# A nanobody against ribosome hibernation promoting factor

A tyrosine on one of the target's helices sat within reach of both CDR1 and CDR3 of the starting nanobody, with lysines farther along that helix and another tyrosine on the helix beside it. The target was a ribosome hibernation promoting factor from Planctomycetota, possibly a single domain of it.

Target sequence: MSALENITIVARHLEITEAIKNYALQKAQKIKKFFEWILQIQVTLDIDGDNSHRAEMIVSVSRGPAMVAVASNPDMYRSIDLVVDKIEAQLKKHKGKIQTKIVRRKKPSTTETEGLESGAGA

Starting nanobody: QVQLQESGGGLVQPGGSLRLSCAASGDIRRFQFVGWYRQSPGKQRELVATIDSDGDTYHVYSVKGRFTISRENAKNAWYLQMNSLKPEDTGVYYCHALSNNYEESWGQGTQVTVSS

The two are predicted to dock like this:
């Protein structure tokens, strides 16, 4: 159950401090903790201009296409926050689609007939 | 400028425990993350643990299950409870804070020595 498994922080074209790397890791862990159907998260930290730091987050999920967000800011910490906000918005929309499909395909049922879910034997 | 002061370091035998404290000169609710780093001789400073403003914690694998970070907003402080200490835990421990304005603050460091 290591938090480092399934989360990758990559720096391109720059050296990042341990503090920035761990900030990105902690933000990604928080996302993965709240959305159980996430399989992997990759965060890429890069430069896209003289005073512009780029953060990209790619989130692989158990159903559907990967979610991608990018943000840039003079401050790398802020780029990370912005990209996290964008990814969270996409994840919340995806969660809604998953729950809608579950309700359509399967009604809870145990008692079922009285609105229970799953029950074994259902 | 927020200033950070560590305390609680010292010499301890393997298997022993220590509790590090970091006191901040201002309101720590303005920090997004607070945490602990350590540096062994000849090595780079490395993360040990962090805790964010929501109380979510992260511990590196080598200390997971042995160390516990916590924070106490009312005292403007955070702590590292270190149990089952090993010689490889020896180093200078620094507290670290990242403000909501992305300003970093570091303590001066406190020595932890685990030796029989």
């Amino acid at each position: 159950m290591s938090a480092l498994e399934n989360i990758t922080i990559v720096a391109r074209h720059l050296e990042i401090t341990e503090a920035i790397k761990n900030y990105a890791l902690q933000k990604a862990q928080k996302i993965k903790k709240f959305f159980e159907w996430i399989l992997q998260i990759q965060v890429t930290l890069d430069i896209d201009g003289d005073n512009s730091h780029r953060a990209e987050m790619i989130v692989s999920v158990s159903r559907g296409p990967a979610m991608v967000a990018v943000a840039s800011n003079p401050d790398m910490y802020r780029s990370i926050d912005l990209v996290v906000d964008k990814i969270e918005a996409q994840l919340k929309k995806h969660k809604g689609k998953i729950q809608t499909k579950i309700v359509r395909r399967k009604k809870p049922s145990t008692t079922e007939t009285e609105g229970l879910e799953s029950g074994a034997g259902a | 400028q927020v200033q950070l002061q560590e305390s609680g370091g010292g010499l301890v035998q393997p298997g022993g425990s220590l509790r590090l404290s970091c006191a901040a000169s201002g309101d720590i609710r303005r920090f997004q993350f607070v945490g602990w780093y350590r540096q062994s001789p000849g090595k780079q400073r490395e993360l040990v643990a962090t805790i964010d403003s929501d109380g979510d914690t992260y511990h590196v694998y080598s200390v997971k299950g042995r160390f516990t970070i916590s924070r106490e907003n009312a005292k403007n402080a955070w702590y590292l409870q270190m149990n089952s200490l090993k010689p490889e835990d020896t180093g200078v421990y620094y507290c670290h804070a990242l403000s909501n304005n992305y300003e970093e603050s570091w303590g001066q460091g406190t020595q932890v020595t685990v030796s029989s």

All structures, and all verdicts on whether a swap strengthened, weakened or preserved binding, came from computation rather than experiment. Each mutant was built from, and compared with, the best design so far, called the reference. Numbering is sequential rather than antibody-specific, and residues belong to the nanobody unless marked as the target's.

## CDR1 and the surrounding contacts

The first mutant combined Q32E and D56W. In CDR1, Gln32 had packed against and hydrogen-bonded to target Tyr23, while Asp56 in CDR2 had formed a salt bridge with target Lys30. This variant was predicted to bind worse and was dropped. It had no reliable pose, so neither swap could be singled out, although a glutamate near target Asp81 may have been repelled.

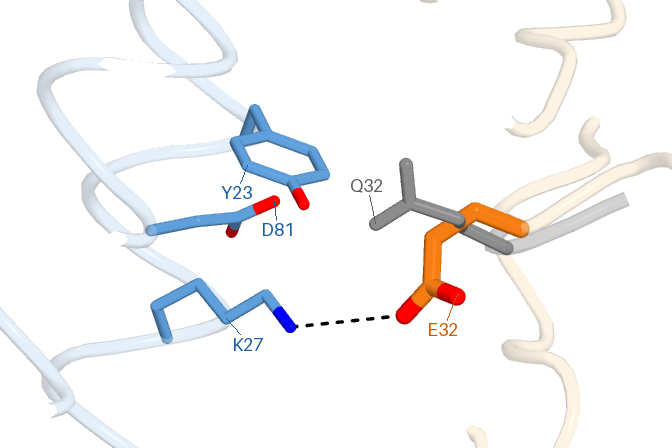
The Q32E swap near target Tyr23, Lys27 and Asp81, with the old side chain gray, the new one orange and target residues blue. These views use one predicted model apiece and draw its polar contacts as dashes; some don't hold up in repeat predictions, and the text doesn't count them.

F33L and Y102I were tried together. Phe33 in CDR1 had rested on target Tyr23, Gln26 and Lys27. Tyr102 in CDR3 had covered target Tyr77, Arg78 and Asp81, hydrogen-bonding to the last. The pair hurt predicted binding and was not kept. No dependable complex emerged to show which ring had been missed.

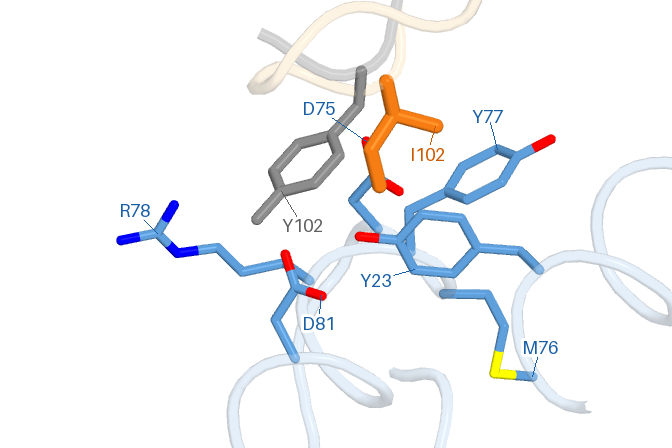
Y102I laid onto the earlier pose, near target Tyr23, Tyr77, Arg78 and Asp81.

F33V replaced only the ring that lay on target Tyr23, Gln26 and Lys27. Here predicted binding got better, and the mutant became the reference. Val33 just grazed target Tyr23 and Gln26, Asp56 began packing on target Lys30, and Tyr58 left target Leu25. The smaller side chain may have let CDR2 settle differently, but the contacts did not clearly explain the gain.

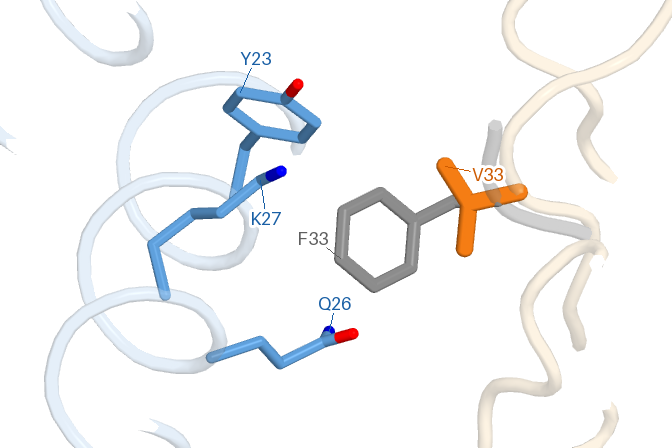
F33V beside target Tyr23, Gln26 and Lys27.

Y58L came with H96F. Tyr58 in CDR2 had been touching target Gln29, and His96 in CDR3 had only brushed target Ala19. The variant was expected to bind better, and both swaps were carried forward. Leu58 met target Leu25, and Phe96 packed on target Ala19. The Asp56 backbone gained a hydrogen bond to target Gln26, while Thr50 stopped packing on that residue. Better matching of nonpolar surfaces was a plausible cause, though neither swap could be credited alone.

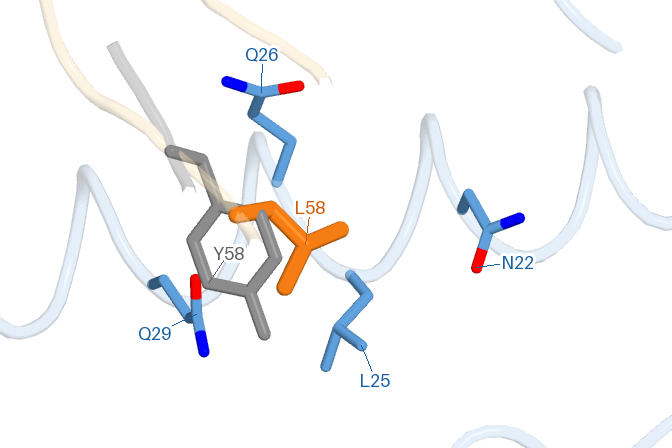
Y58L among target Asn22, Leu25, Gln26 and Gln29.

Q32K put a positive charge in place of the glutamine that hydrogen-bonded to and lay against target Tyr23. The swap helped predicted binding and joined the reference. Lys32 still packed on the tyrosine and also formed a salt bridge with target Asp81, while Leu58 lost target Leu25. The charge pairing may have contributed, though this comparison could not show that it was required.

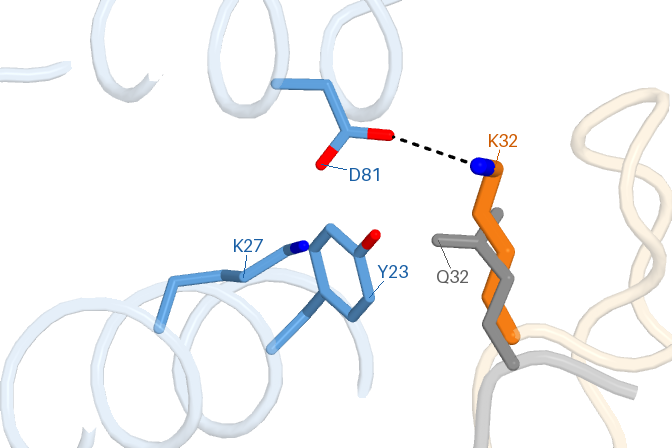
Q32K with target Tyr23, Lys27 and Asp81.

## CDR3 and the target's tyrosines

Y102S removed the ring spanning target Tyr77, Arg78 and Asp81. Predicted binding got much worse, and the reference stood. Ser102 hydrogen-bonded to target Asp75 and still touched target Tyr77, but no longer reached the other residues. A hydroxyl evidently could not replace the broad surface that carried it.

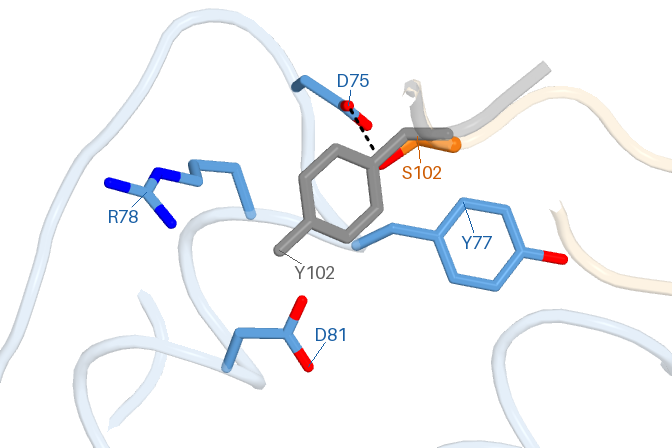
Y102S near target Asp75, Tyr77, Arg78 and Asp81.

L98F enlarged the CDR3 leucine that packed against target Tyr23 and Tyr77. This mutant was predicted to bind far worse and was discarded. The nanobody shifted, leaving Phe98 on target Glu18, Ala19 and Asn22. Contacts formed elsewhere, but Lys32 lost its salt bridge and framework Leu47 left target Asn22. The ring probably did not fit where the leucine had sat.

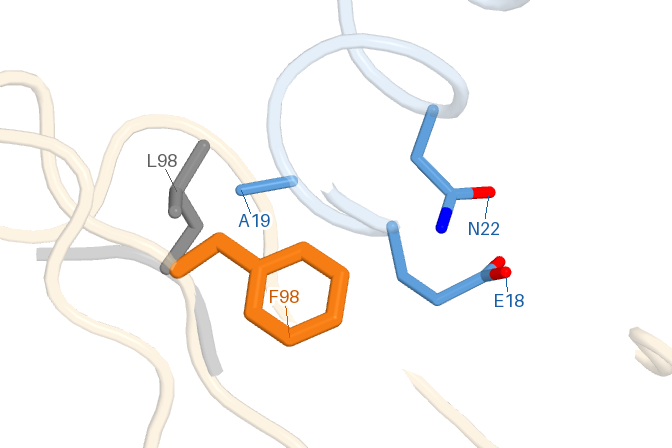
L98F near target Glu18, Ala19 and Asn22, with the old binder laid onto the new pose.

Y102L offered a nonpolar side chain in place of the tyrosine on target Tyr77, Arg78 and Asp81. It hurt computed binding and was set aside. Leu102 packed on target Asp75, Tyr77 and Arg78 but made no contact with target Asp81. Bulk seemed to do part of the job, with the tyrosine's reach and hydrogen bond supplying the rest.

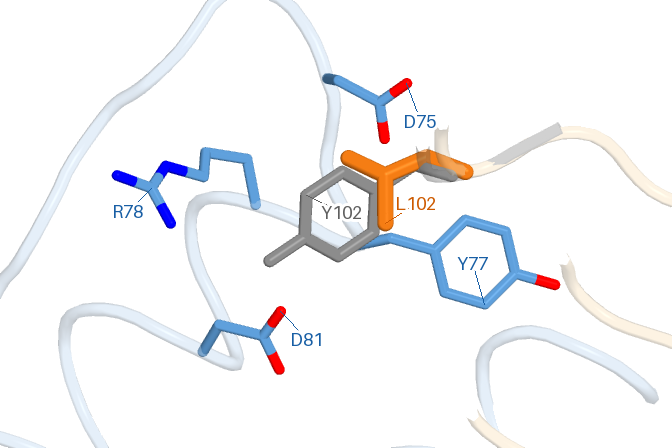
Y102L against target Asp75, Tyr77, Arg78 and Asp81.

## The charged contacts of CDR2 and CDR1

D52Q neutralized a CDR2 aspartate that paired with target Lys30. Modelled binding got much worse, so Asp52 stayed. Gln52 packed on target Gln26 instead. Asp56 also lost its bridge to target Lys30, Lys32 left target Tyr23, and framework Tyr37 left target Glu18. The short acid probably held the surrounding interface in register.

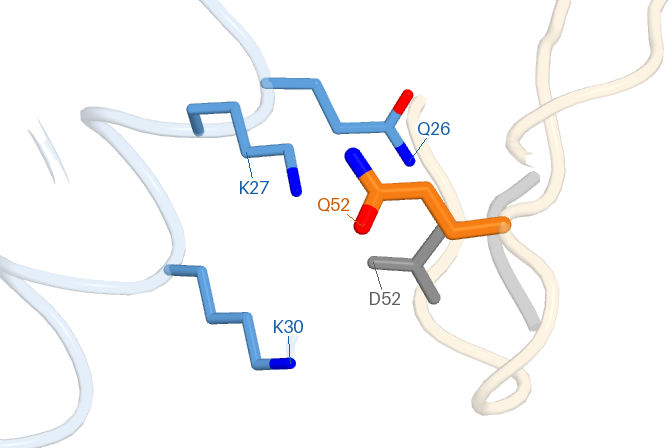
D52Q near target Gln26, Lys27 and Lys30.

D56N was paired with L98Y. Asp56 had bridged to target Lys30 and Lys33 and bonded to target Gln26 through its backbone, while Leu98 had lain against target Tyr23 and Tyr77. The variant was expected to bind far worse and was dropped. It could not be placed confidently, and this mutant alone could not separate lost charge from added bulk.

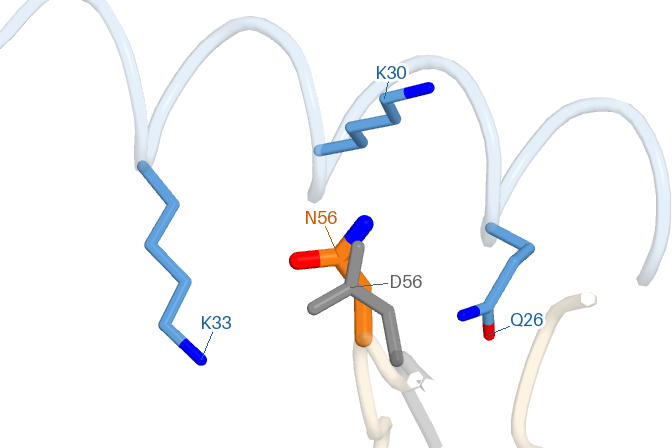
D56N near target Gln26, Lys30 and Lys33.

D56H changed only the aspartate bridging to target Lys30 and Lys33. It neither helped nor hurt predicted binding, and the reference was unchanged. His56 kept the backbone bond to target Gln26 and packed on target Gln29 and Lys30. That packing may have offset the missing salt bridges, which appeared more dispensable than the one from Asp52.

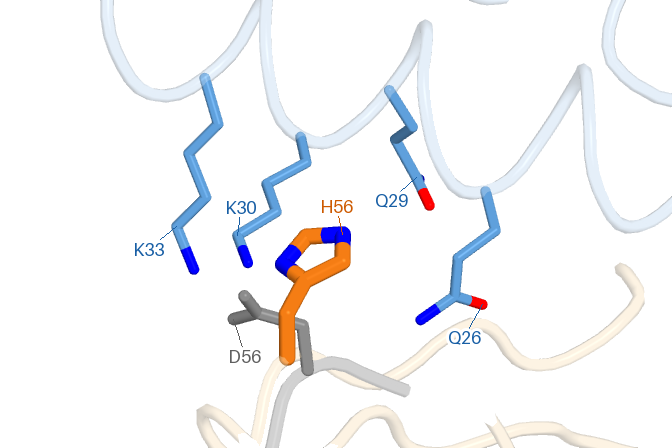
D56H with target Gln26, Gln29, Lys30 and Lys33.

K32H replaced the lysine that touched target Tyr23 and paired with target Asp81. Computed binding stayed about where it was, and Lys32 was retained. His32 packed on the tyrosine without a salt bridge, and Leu58 gained contact with target Asn22. The bridge therefore looked optional, perhaps because a ring against the tyrosine served as well.

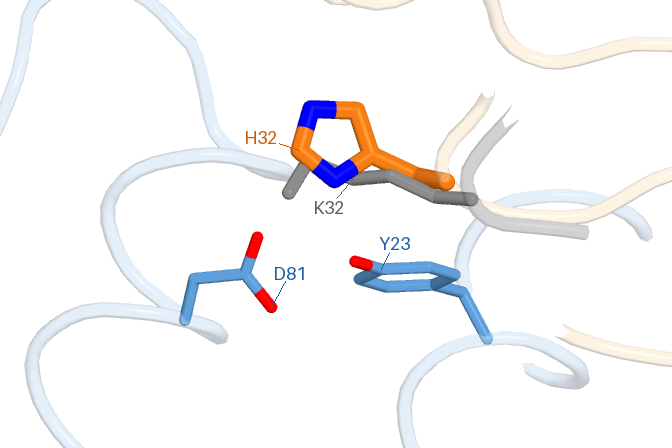
K32H beside target Tyr23 and Asp81.

## CDR3 around target Tyr77

Y102D put an acid where the tyrosine had covered target Tyr77, Arg78 and Asp81. The mutant was predicted to bind worse and was not kept. Asp102 formed a salt bridge with target Arg78 and touched target Tyr77, but sat close to target Asp75 and Asp81. Repulsion from those acids and the loss of the ring probably outweighed the new pairing.

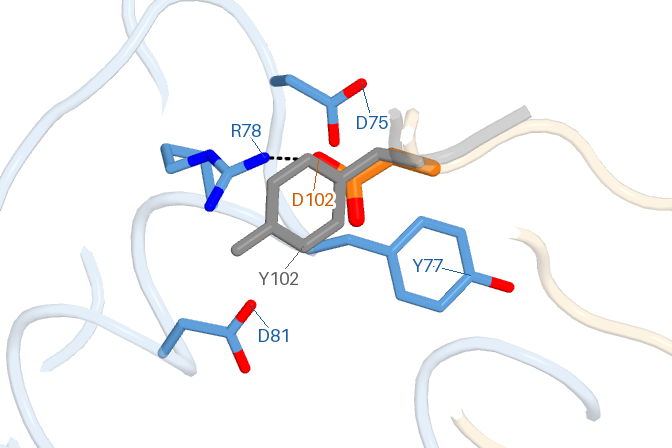
Y102D among target Asp75, Tyr77, Arg78 and Asp81.

L98A trimmed the leucine on target Tyr23 and Tyr77 to a methyl group. This badly hurt predicted binding, and the reference remained. No trustworthy pose was found, but alanine was presumably too short to fill the space by the two rings.

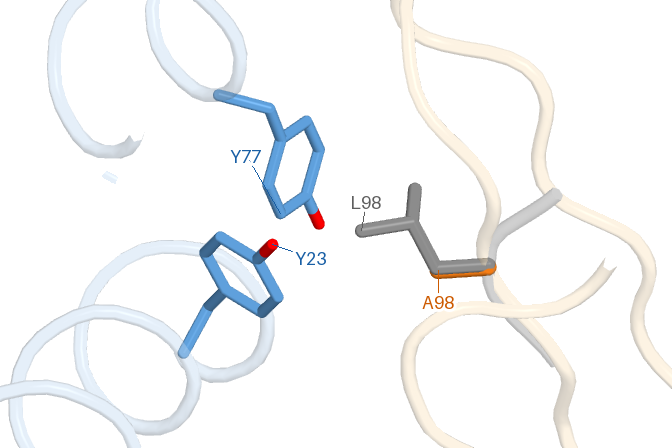
L98A laid onto the earlier pose, beside target Tyr23 and Tyr77.

L98Y, this time alone, put a ring in place of the leucine contacting target Tyr23 and Tyr77. Expected binding got much worse, and the swap was rejected. The placement was uncertain, though crowding was a likely cause, as with phenylalanine. This swap was enough to account for the earlier result with D56N, whose own effect remained unknown.

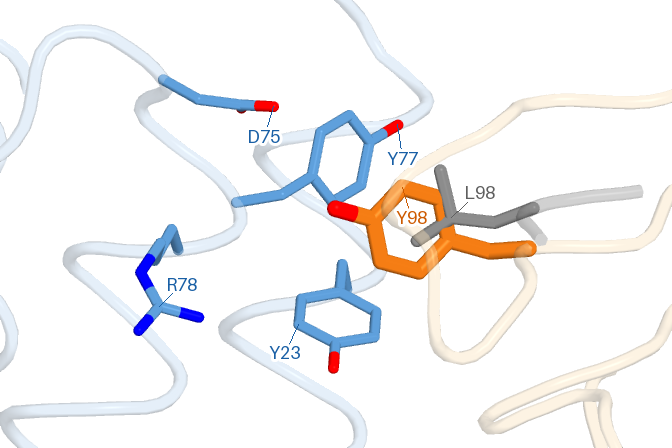
L98Y near target Tyr23, Asp75, Tyr77 and Arg78.

## Along the target's lysine-bearing helix

L58V shortened a CDR2 side chain that, in the reference, touched target Leu4 and Gln26. The variant was predicted to bind worse, so Leu58 stayed. Val58 kept only target Gln26, and Thr57 lost its backbone hydrogen bond to target Gln29. Valine probably lacked the reach to support this edge of the interface.

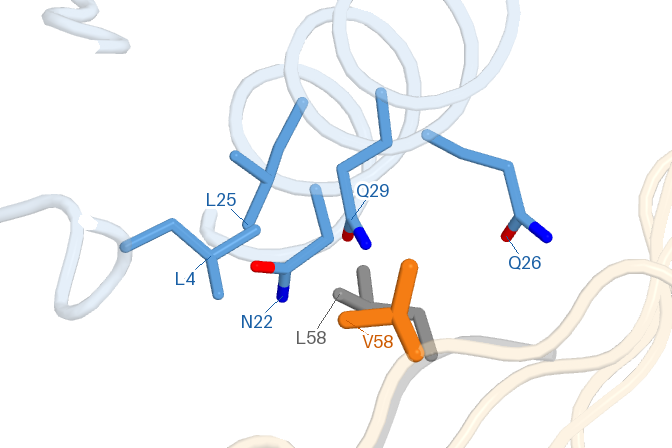
L58V near target Leu4, Asn22, Leu25, Gln26 and Gln29.

L98D exchanged the leucine against target Tyr23 and Tyr77 for an acid of similar shape. It hurt modelled binding severely and was discarded. There was no credible pose to inspect, but burying a charge against aromatic rings would be costly.

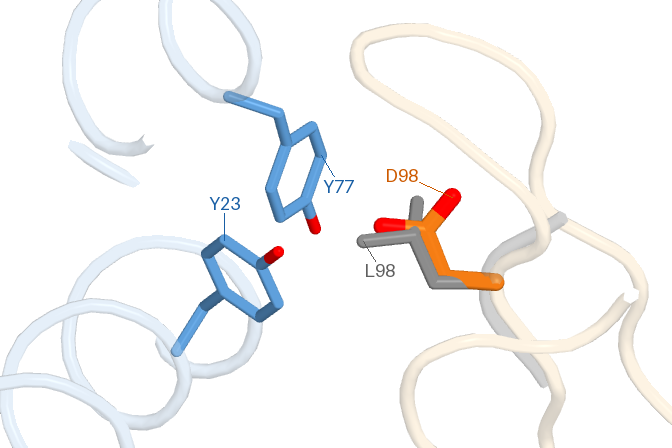
L98D laid onto the earlier pose, beside target Tyr23 and Tyr77.

V33D and D52Y were made together. Val33 had been resting on target Tyr23, and Asp52 had paired with target Lys30. Predicted binding got much worse, and neither was kept. Asp33 scarcely reached the tyrosine, while Tyr52 packed on target Gln26 and Lys30 without a salt bridge. The backbone hydrogen bonds from Asp56 and Thr57 also disappeared. Losing the acid at 52 fitted the D52Q result, though V33D may have contributed.

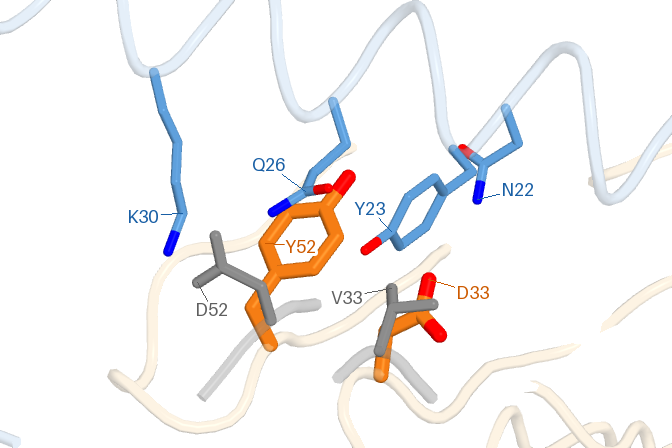
D52Y and V33D near target Asn22, Tyr23, Gln26 and Lys30.

## What the target wants from a binder

The best design carried Q32K, F33V, Y58L and H96F. It had a confidently modelled interface and was predicted to bind far better than the start.

Final nanobody: QVQLQESGGGLVQPGGSLRLSCAASGDIRRFKVVGWYRQSPGKQRELVATIDSDGDTLHVYSVKGRFTISRENAKNAWYLQMNSLKPEDTGVYYCFALSNNYEESWGQGTQVTVSS

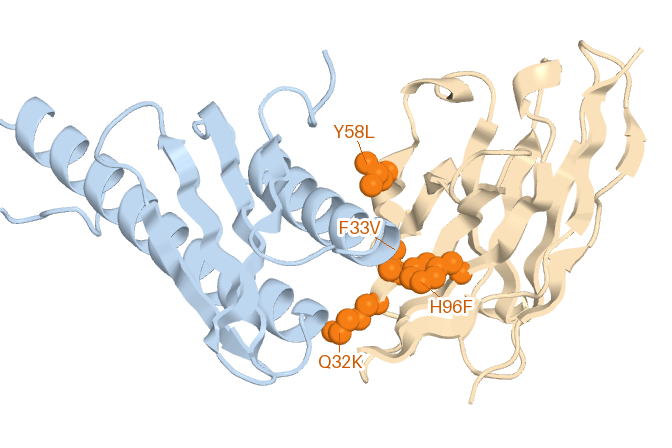
The final complex, with the target pale blue, the binder pale orange and side chains that differ from the start as orange spheres.

The predictions favored an interface resting on Leu98 against target Tyr23 and Tyr77, Tyr102 across target Tyr77, Arg78 and Asp81, and Asp52 paired with target Lys30. Position 98 preferred a medium-sized aliphatic side chain, and position 102 a long ring ending in a hydrogen-bonding group.

Around that core, they favored valine over phenylalanine at 33, lysine or histidine at 32, and leucine over valine at 58. Phe96 on target Ala19 was supported only together with Leu58, and position 56 accepted aspartate or histidine. The changes they disfavored most clearly were aromatic, tiny or acidic residues at 98, smaller residues at 102, and loss of the acid at 52.